# Design review: a nanobody against ribosomal protein bS20

The target was small ribosomal subunit protein bS20 from Cyanobacteriota: MANNNSAKKRIQIAERNRIQNRTYKSAMRTLMKRCFEACGAYSEKPSEDAKKDIQNSMNDAFSKIDKAVKTGVLHRNTGANQKSRLTSVVKKTIEPVVK

The starting nanobody (VHH) was: QVQLQESGGGLVQAGGSLRLSCTTSGRTDSLVRMSWFRQAPGEEREFVGAIVVEFGITDYADSVKGRFTISRDNAKNTFYLQMNSLKTEDTAVYYCAAAPKAPWRSARLYPYWGQGTQVTVSS

In silico complex, binder last:
Amino acid sequence: MANNNSAKKRIQIAERNRIQNRTYKSAMRTLMKRCFEACGAYSEKPSEDAKKDIQNSMNDAFSKIDKAVKTGVLHRNTGANQKSRLTSVVKKTIEPVVK
Amino acid sequence: QVQLQESGGGLVQAGGSLRLSCTTSGRTDSLVRMSWFRQAPGEEREFVGAIVVEFGITDYADSVKGRFTISRDNAKNTFYLQMNSLKTEDTAVYYCAAAPKAPWRSARLYPYWGQGTQVTVSS
Repeated sequence: MANNNSAKKRIQIAERNRIQNRTYKSAMRTLMKRCFEACGAYSEKPSEDAKKDIQNSMNDAFSKIDKAVKTGVLHRNTGANQKSRLTSVVKKTIEPVVK
Repeated sequence: QVQLQESGGGLVQAGGSLRLSCTTSGRTDSLVRMSWFRQAPGEEREFVGAIVVEFGITDYADSVKGRFTISRDNAKNTFYLQMNSLKTEDTAVYYCAAAPKAPWRSARLYPYWGQGTQVTVSS
């Protein structure tokens, strides 16, 4: 007796993974876009409130990245790279031009 | 330190399509954002759309959303503006602009600009 119809199971798993990946990409795009919008607002009119908006949106994106790594949607190295790159954009935006 | 050069402008009939290119050179590794702006005669520069260079995340002005698409080639030296379903009000000089920070839609926040390319949409 076969206890697996592996072709049927593979089709179900592939569909679930495709939906999970598409859902992650859509949500991450939205969260990162919010962060880039906050960076733009800070660039237009720097303020402590605008900086706080950047920090909050970055934390939301980080949380989503962490969850995606935990659930296997992202490899750990990919998640770390995304965080590092997002942090770089934020630092460049907040960094004052001195002298 | 960063040079931008647009190409691909021209005359096109309403409803048509046109693809603009923006070639980048110099210290391009510092760029965070590339944007397209346009300026019709007697008007101020208008934001068209932007891409965050490392992430490929795009944003568009409402007037072009769904019709215009920004993309980047695999060599990452050229950015494109694909303009579909063109209207006579799209007639303008189109500029690419780039920044090492994440400026938003204000032209004044972009330190690097191309020379501009004329797009004329006839009815």

The site lay mainly on two helical stretches of the target. The binder's CDR2 loop met target Met32, Lys33, Phe36, Arg85 and Leu86, CDR1 touched target Val89, and CDR3 ran along target Glu37, Gly40, Ser43 and Glu44. Numbering is sequential along each chain and follows no antibody scheme.

All structures and binding effects described here were computed, not measured. Each variant carried substitutions in the template, meaning the best nanobody up to that point.

## 1. Phe55→Ser

In CDR2, Phe55 nestled against target Met32, Phe36, Arg85 and Leu86. With serine there, predicted affinity decreased sharply. The variant could not be placed reliably, probably because a small polar group cannot cover this largely hydrophobic patch.

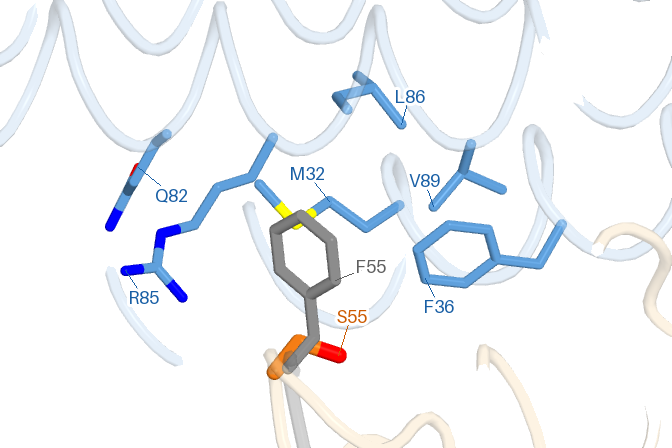
Phe55→Ser laid onto the template's pose, with the old side chain gray, the new one orange and target residues, including Met32 and Phe36, blue. In every panel, a dashed line is a polar contact in that particular model; only those that persist from model to model count as bonds in the text.

## 2. Phe55→Val and Ile57→Thr

This variant shrank Phe55 and put a polar residue in place of Ile57, which also touched target Met32 and Phe36. It ranked far lower, and its binding mode was uncertain. Lost hydrophobic surface is the likely cause, though neither substitution was isolated.

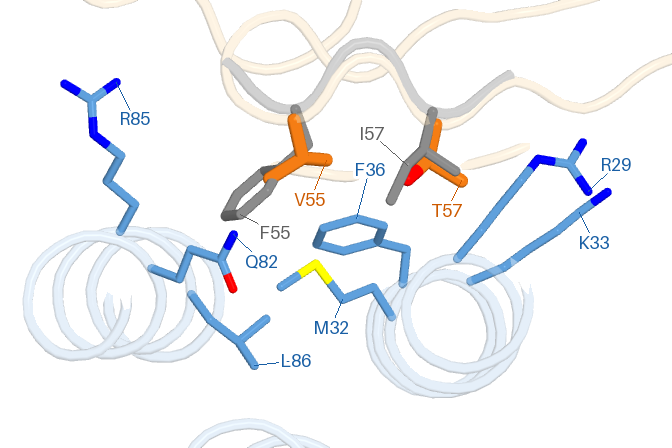
Phe55→Val and Ile57→Thr laid onto the template's pose near target Met32, Lys33 and Phe36.

## 3. Ser30→Ile and Ser106→Asn

Ser30 in CDR1 grazed target Lys92, and Ser106 in CDR3 grazed target Glu44. Replacing both left the ranking about the same. Ile30 stayed peripheral, while Asn106 packed against and hydrogen-bonded to target Glu44, perhaps merely replacing bonds to water.

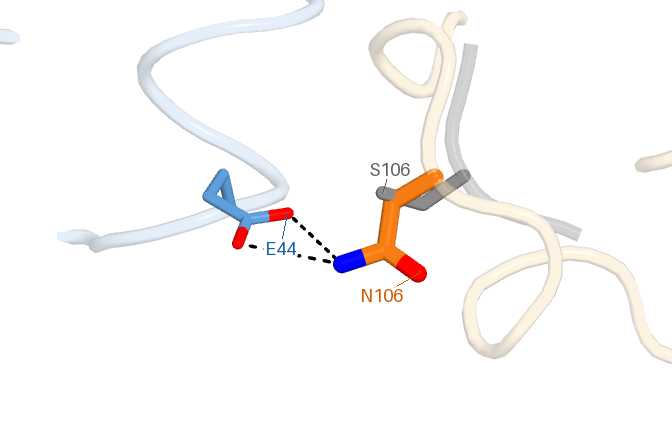
Ser106→Asn beside target Glu44.

## 4. Glu54→Gln

Glu54 in CDR2 formed a salt bridge with target Arg85. Its neutral counterpart left predicted affinity essentially unchanged. Gln54 only brushed target Arg85 and Val89, suggesting that the charge pair had contributed little.

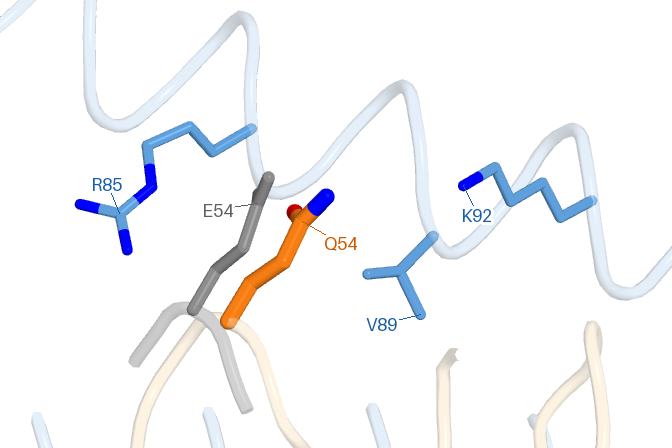
Glu54→Gln with target Arg85, Val89 and Lys92.

## 5. Phe55→Gln and Pro103→His

Glutamine replaced the ring on the target's hydrophobic patch, and histidine replaced a CDR3 proline that lightly touched target Gly40 and Ser43. Predicted affinity decreased greatly, and no dependable pose emerged. Losing Phe55 could account for this, as in variant 1, so the histidine's effect is unknown.

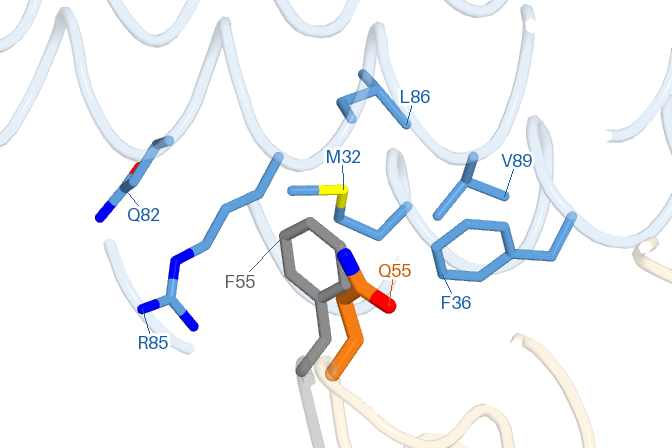
Phe55→Gln among target Met32, Phe36, Arg85 and Leu86.

## 6. Lys101→Gln

Lys101 in CDR3 skimmed target Lys92, Thr93, Glu95 and Val97. The glutamine variant ranked about level with the template. Gln101 settled against target Thr93 and Pro96, but these contacts from a flexible polar side chain apparently added little.

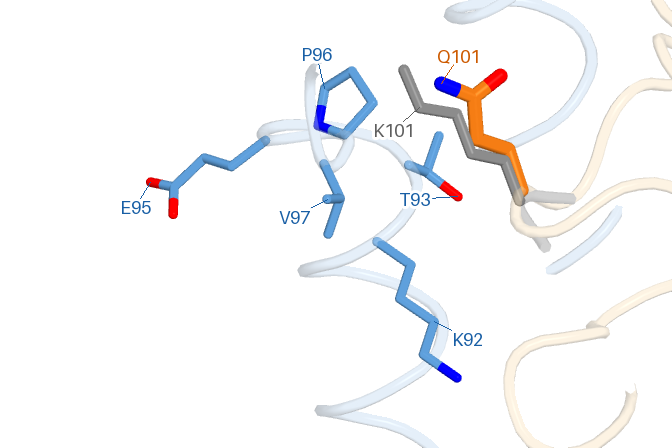
Lys101→Gln near target Lys92, Thr93 and Pro96.

## 7. Val32→Glu and Phe55→Trp

Val32 in CDR1 rested on target Val89, and Phe55 on the patch around target Met32. Charging the first and enlarging the second gave a lower rank, with no trustworthy pose. A carboxylate against nonpolar surface, an oversized ring or both may have been responsible.

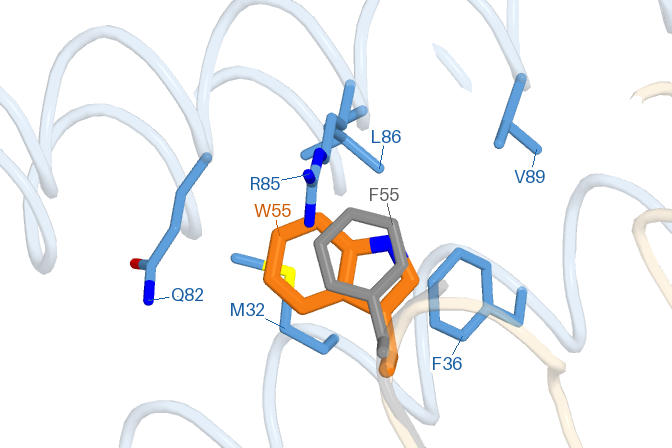
Phe55→Trp with target Met32, Phe36, Leu86 and Val89.

## 8. Pro100→Ser

Pro100 in CDR3 made only glancing contact with target Lys92. Predicted affinity held steady with serine, which kept that marginal contact. The proline's rigidity seemed dispensable in this template.

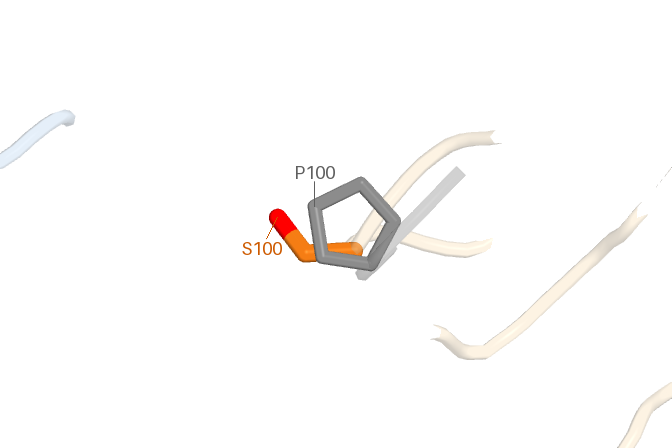
Pro100→Ser, with no target residue near enough to draw.

## 9. Ala102→Ile and Pro103→Gly

In CDR3, Ala102 sat loosely among target Cys39, Gly40, Ser43, Val89 and Thr93, with Pro103 just reaching target Gly40 and Ser43. Predicted affinity increased, and this variant became the template.

Ile102 packed against target Phe36, Cys39 and Val89, and its backbone hydrogen-bonded to target Ser43 and Thr93. Gly103 remained marginal. Binder Gly56 gained a backbone hydrogen bond to target Arg29, and binder Lys101 and Trp104 gained packing on target Thr93 and Glu44, respectively. Binder Asp59 lost its packing and salt bridge with target Lys33. Isoleucine plausibly filled space between the helices while glycine let the loop adjust, but their contributions were not separated.

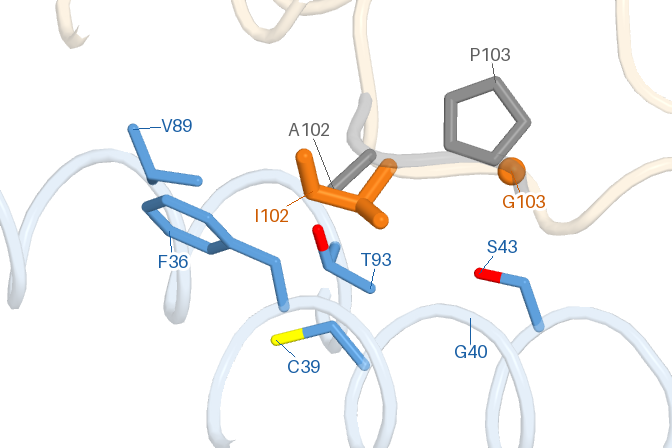
Ala102→Ile and Pro103→Gly with target Phe36, Cys39, Ser43, Val89 and Thr93.

## 10. Thr58→Tyr

Thr58 in CDR2 hydrogen-bonded to target Lys33 through its backbone. Tyrosine ranked lower. That bond survived, but binder Glu54 lost its hold on target Arg85, and binder Gly56 its bond to target Arg29. The bulky ring may have displaced the loop.

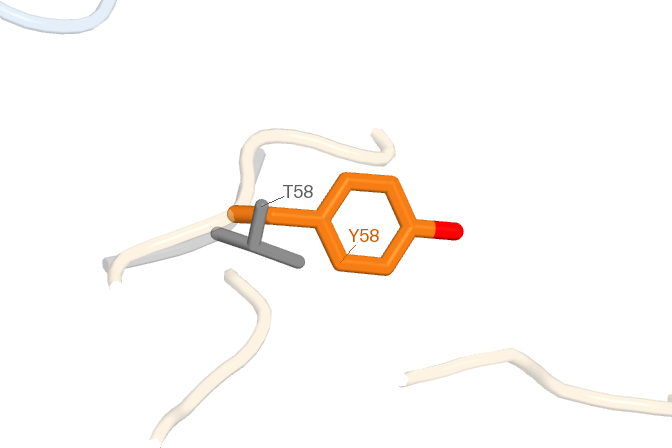
Thr58→Tyr, with no target residue within drawing range.

## 11. Thr58→Ser

Serine removed a methyl group from the same threonine, whose backbone bonded to target Lys33. The variant ranked higher and was carried forward as the template. The contacts were unchanged and do not explain the gain, although a smaller, unbranched residue might suit the loop's conformation.

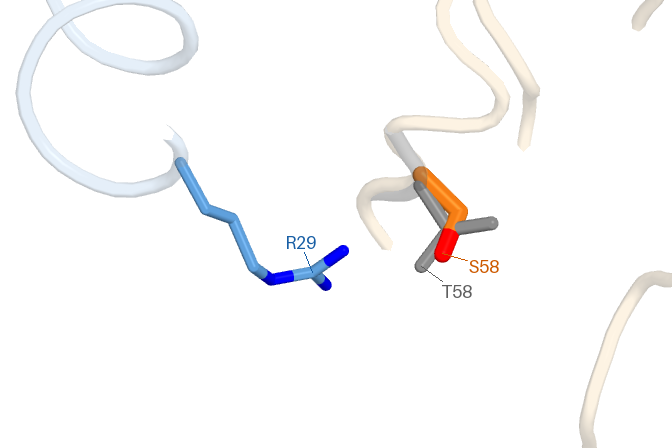
Thr58→Ser near target Arg29.

## 12. Gly103→Lys

Gly103 lay at the edge of target Ser43. Introducing lysine decreased predicted affinity. Lys103 made no closer contact, while binder Arg108 lost its salt bridge and hydrogen bond to target Glu44, and binder Leu109 came away from target Ser43. A long side chain here probably disturbed the seating of CDR3.

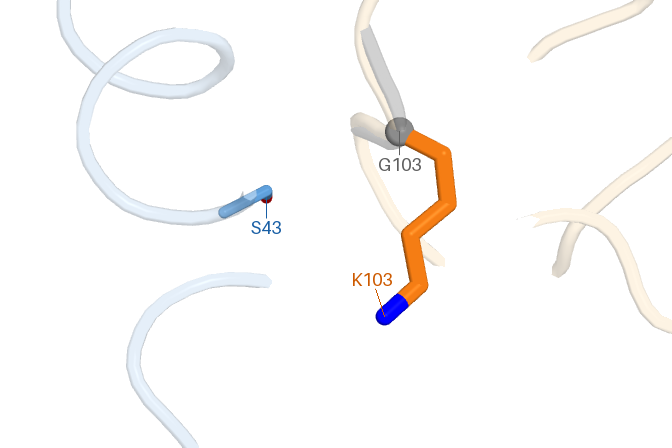
Gly103→Lys beside target Ser43.

## 13. Glu54→Trp and Phe55→Tyr

Glu54 engaged target Arg85 through packing, a salt bridge and a backbone hydrogen bond, next to Phe55 on the hydrophobic patch. The double substitution ranked lower.

Trp54 took over the patch, touching target Met32, Phe36, Gln82, Arg85 and Leu86, while Tyr55 lay against target Arg29, Met32 and Phe36. Binder Ser58 lost its bond to target Lys33, and binder Ile102 its packing on target Thr93. The two rings may have competed for one surface.

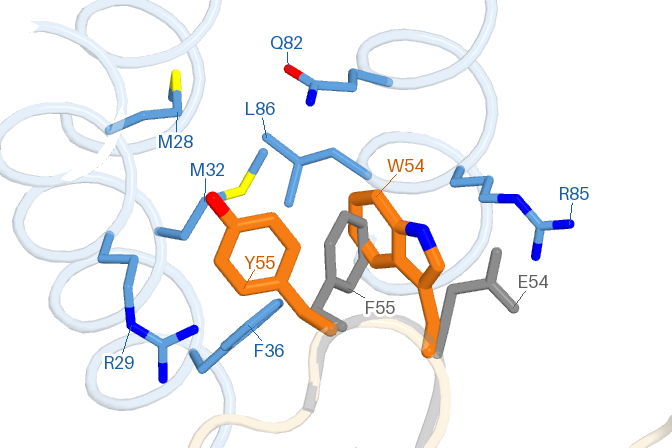
Glu54→Trp and Phe55→Tyr with target Arg29, Met32, Phe36 and Arg85.

## 14. Ser58→Arg

Ser58 held the backbone bond to target Lys33. With arginine, predicted affinity decreased. The bond disappeared, and Arg58 only grazed target Arg29 and Lys33. Binder Ile57, Ile102 and Trp104 lost packing on target Arg29, Thr93 and Glu44, respectively. Bulk was a likely problem, as with tyrosine, perhaps compounded by repulsion between positive charges.

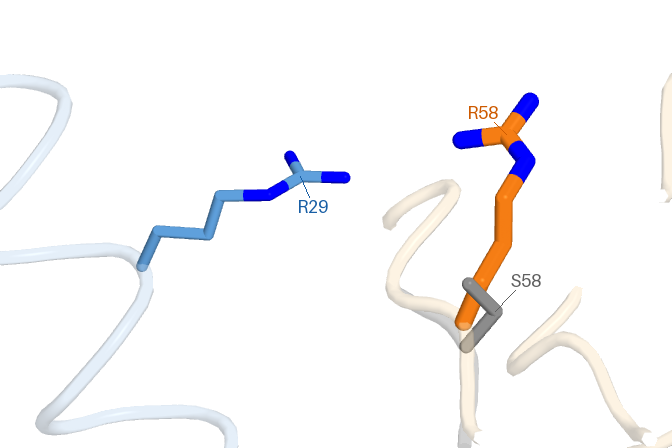
Ser58→Arg near target Arg29.

## 15. Ile102→Val

Ile102 leaned on target Cys39, Val89 and Thr93. Shortening it to valine made no appreciable difference to the ranking, and isoleucine was retained. Val102 lost the packing on target Val89 but kept the rest, including both backbone hydrogen bonds, so a smaller branched hydrophobe apparently sufficed.

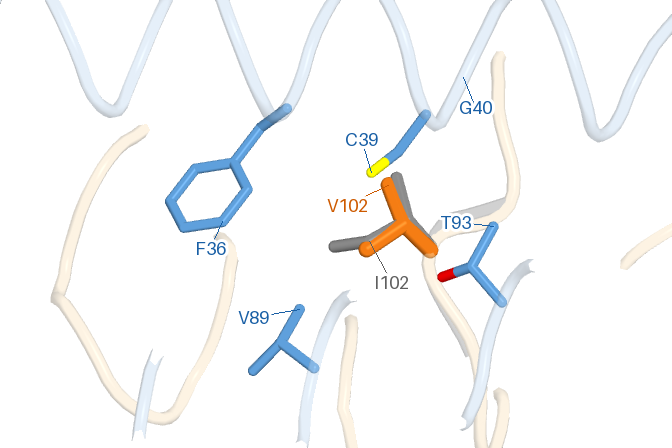
Ile102→Val among target Cys39, Val89 and Thr93.

## 16. Lys101→Tyr

In this template, Lys101 rested against target Thr93. Tyrosine increased predicted affinity, making this variant the new template. Tyr101 covered target Thr93 and Pro96, and binder Pro100 and Pro111 both gained packing on target Val98.

Glutamine had reached target Thr93 and Pro96 in an earlier template without benefit. The advantage may therefore lie in a flat ring meeting proline, or in the added contacts with the target's C-terminal loop.

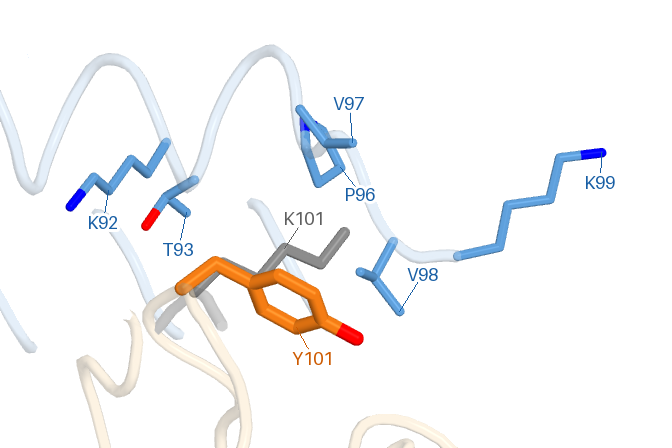
Lys101→Tyr with target Thr93, Pro96 and Val98.

## 17. Glu54→Trp and Arg105→His

Glu54 paired with target Arg85, and the backbone of Arg105 in CDR3 bonded to target Glu44. Substituting both gave a similar rank, so the template stood.

Trp54 lay against target Arg85 and Ser88, and His105 kept the backbone bond. Binder Tyr101 and Trp104 gained packing on target Lys92 and Phe36, respectively, while binder Ser58 lost its bond to target Lys33. Gains and losses may have balanced. Tolerance of Trp54 here suggests that variant 13 suffered from Tyr55 or from the combination.

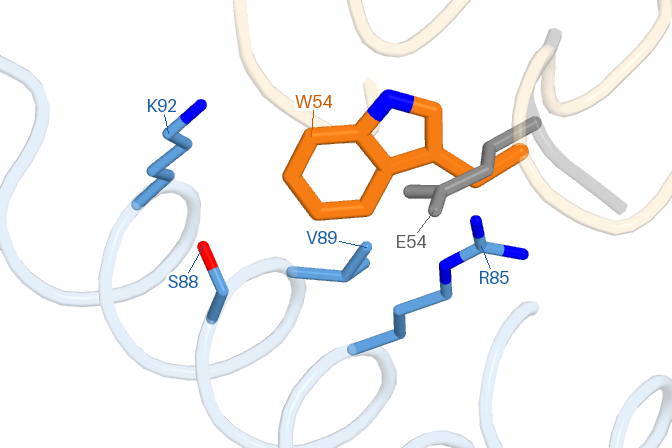
Glu54→Trp beside target Arg85 and Ser88.

## 18. Ser58→Val and Pro100→Gln

Ser58 bonded to target Lys33, and Pro100 now touched target Val98. Replacing the pair decreased predicted affinity. Val58 kept the backbone bond, but Gln100 merely brushed target Lys92 and Val97, and neither it nor binder Pro111 packed against target Val98. Either branching at position 58 or the lost loop contacts could explain the result.

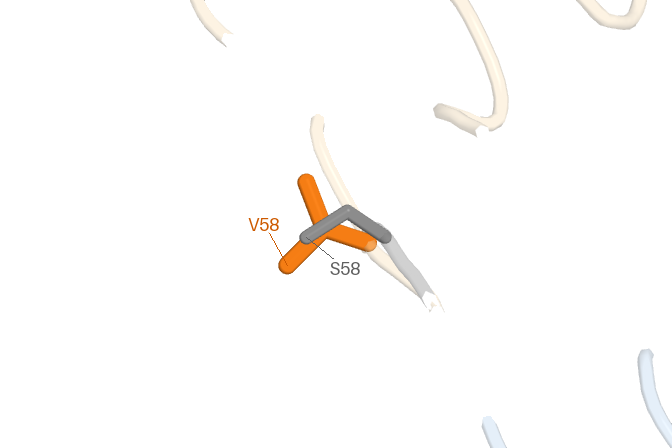
Ser58→Val, with no target residue close enough to show.

## 19. Trp104→Thr

Trp104 in CDR3 spanned target Glu37, Gly40 and Glu44. The threonine variant ranked lower. Thr104 still touched target Gly40 and hydrogen-bonded to target Glu44, but the backbone bonds from binder Arg105 and Ser106 to that glutamate were lost, as was the bond from binder Ser58 to target Lys33. Glycine leaves a flat spot on a helix, which a broad indole probably covers better.

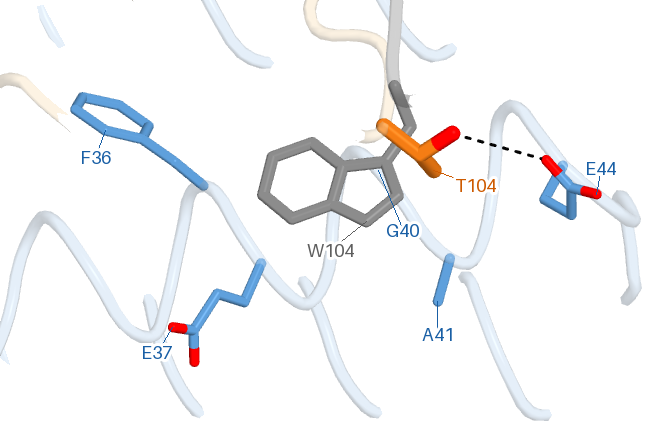
Trp104→Thr with target Glu37, Gly40 and Glu44.

## The final design

The best design was variant 16, which carried Thr58→Ser, Lys101→Tyr, Ala102→Ile and Pro103→Gly. It ranked far higher than the starting nanobody, and its interface was predicted with confidence.

Its sequence was: QVQLQESGGGLVQAGGSLRLSCTTSGRTDSLVRMSWFRQAPGEEREFVGAIVVEFGISDYADSVKGRFTISRDNAKNTFYLQMNSLKTEDTAVYYCAAAPYIGWRSARLYPYWGQGTQVTVSS

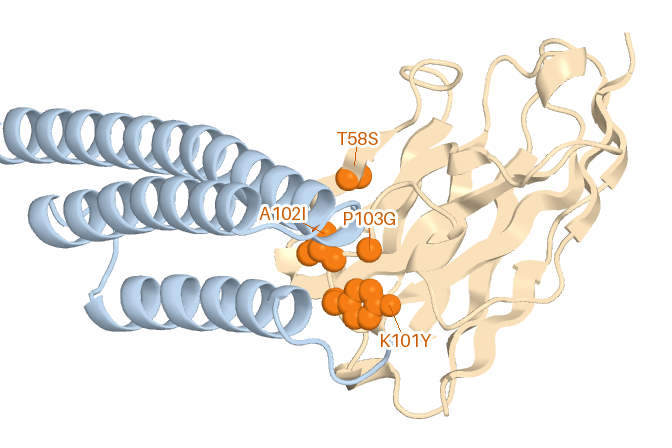
The final complex, with the target pale blue, the binder pale orange and side chains that differ from the start as orange spheres.

## What this target wants from a binder

The predictions favor hydrophobic and aromatic packing supported by backbone hydrogen bonds. In CDR2, they favor Phe55 against target Met32, Phe36 and Arg85, with Ile57 alongside and a small serine at position 58. In CDR3, they favor tyrosine at 101 against target Pro96, isoleucine or valine at 102 between the helices, glycine at 103, and tryptophan at 104 over target Gly40. Binder Pro100 and Pro111 appear worth keeping once they reach target Val98, as do the CDR3 hydrogen bonds to target Glu44.

Binder positions 30, 54, 105 and 106 accepted some substitutions without predicted gain. The predictions argue against bulk at 58, lysine at 103 and shrinking Trp104. Above all, they favor keeping Phe55: every variant that replaced it ranked lower, and far lower when the ring was gone.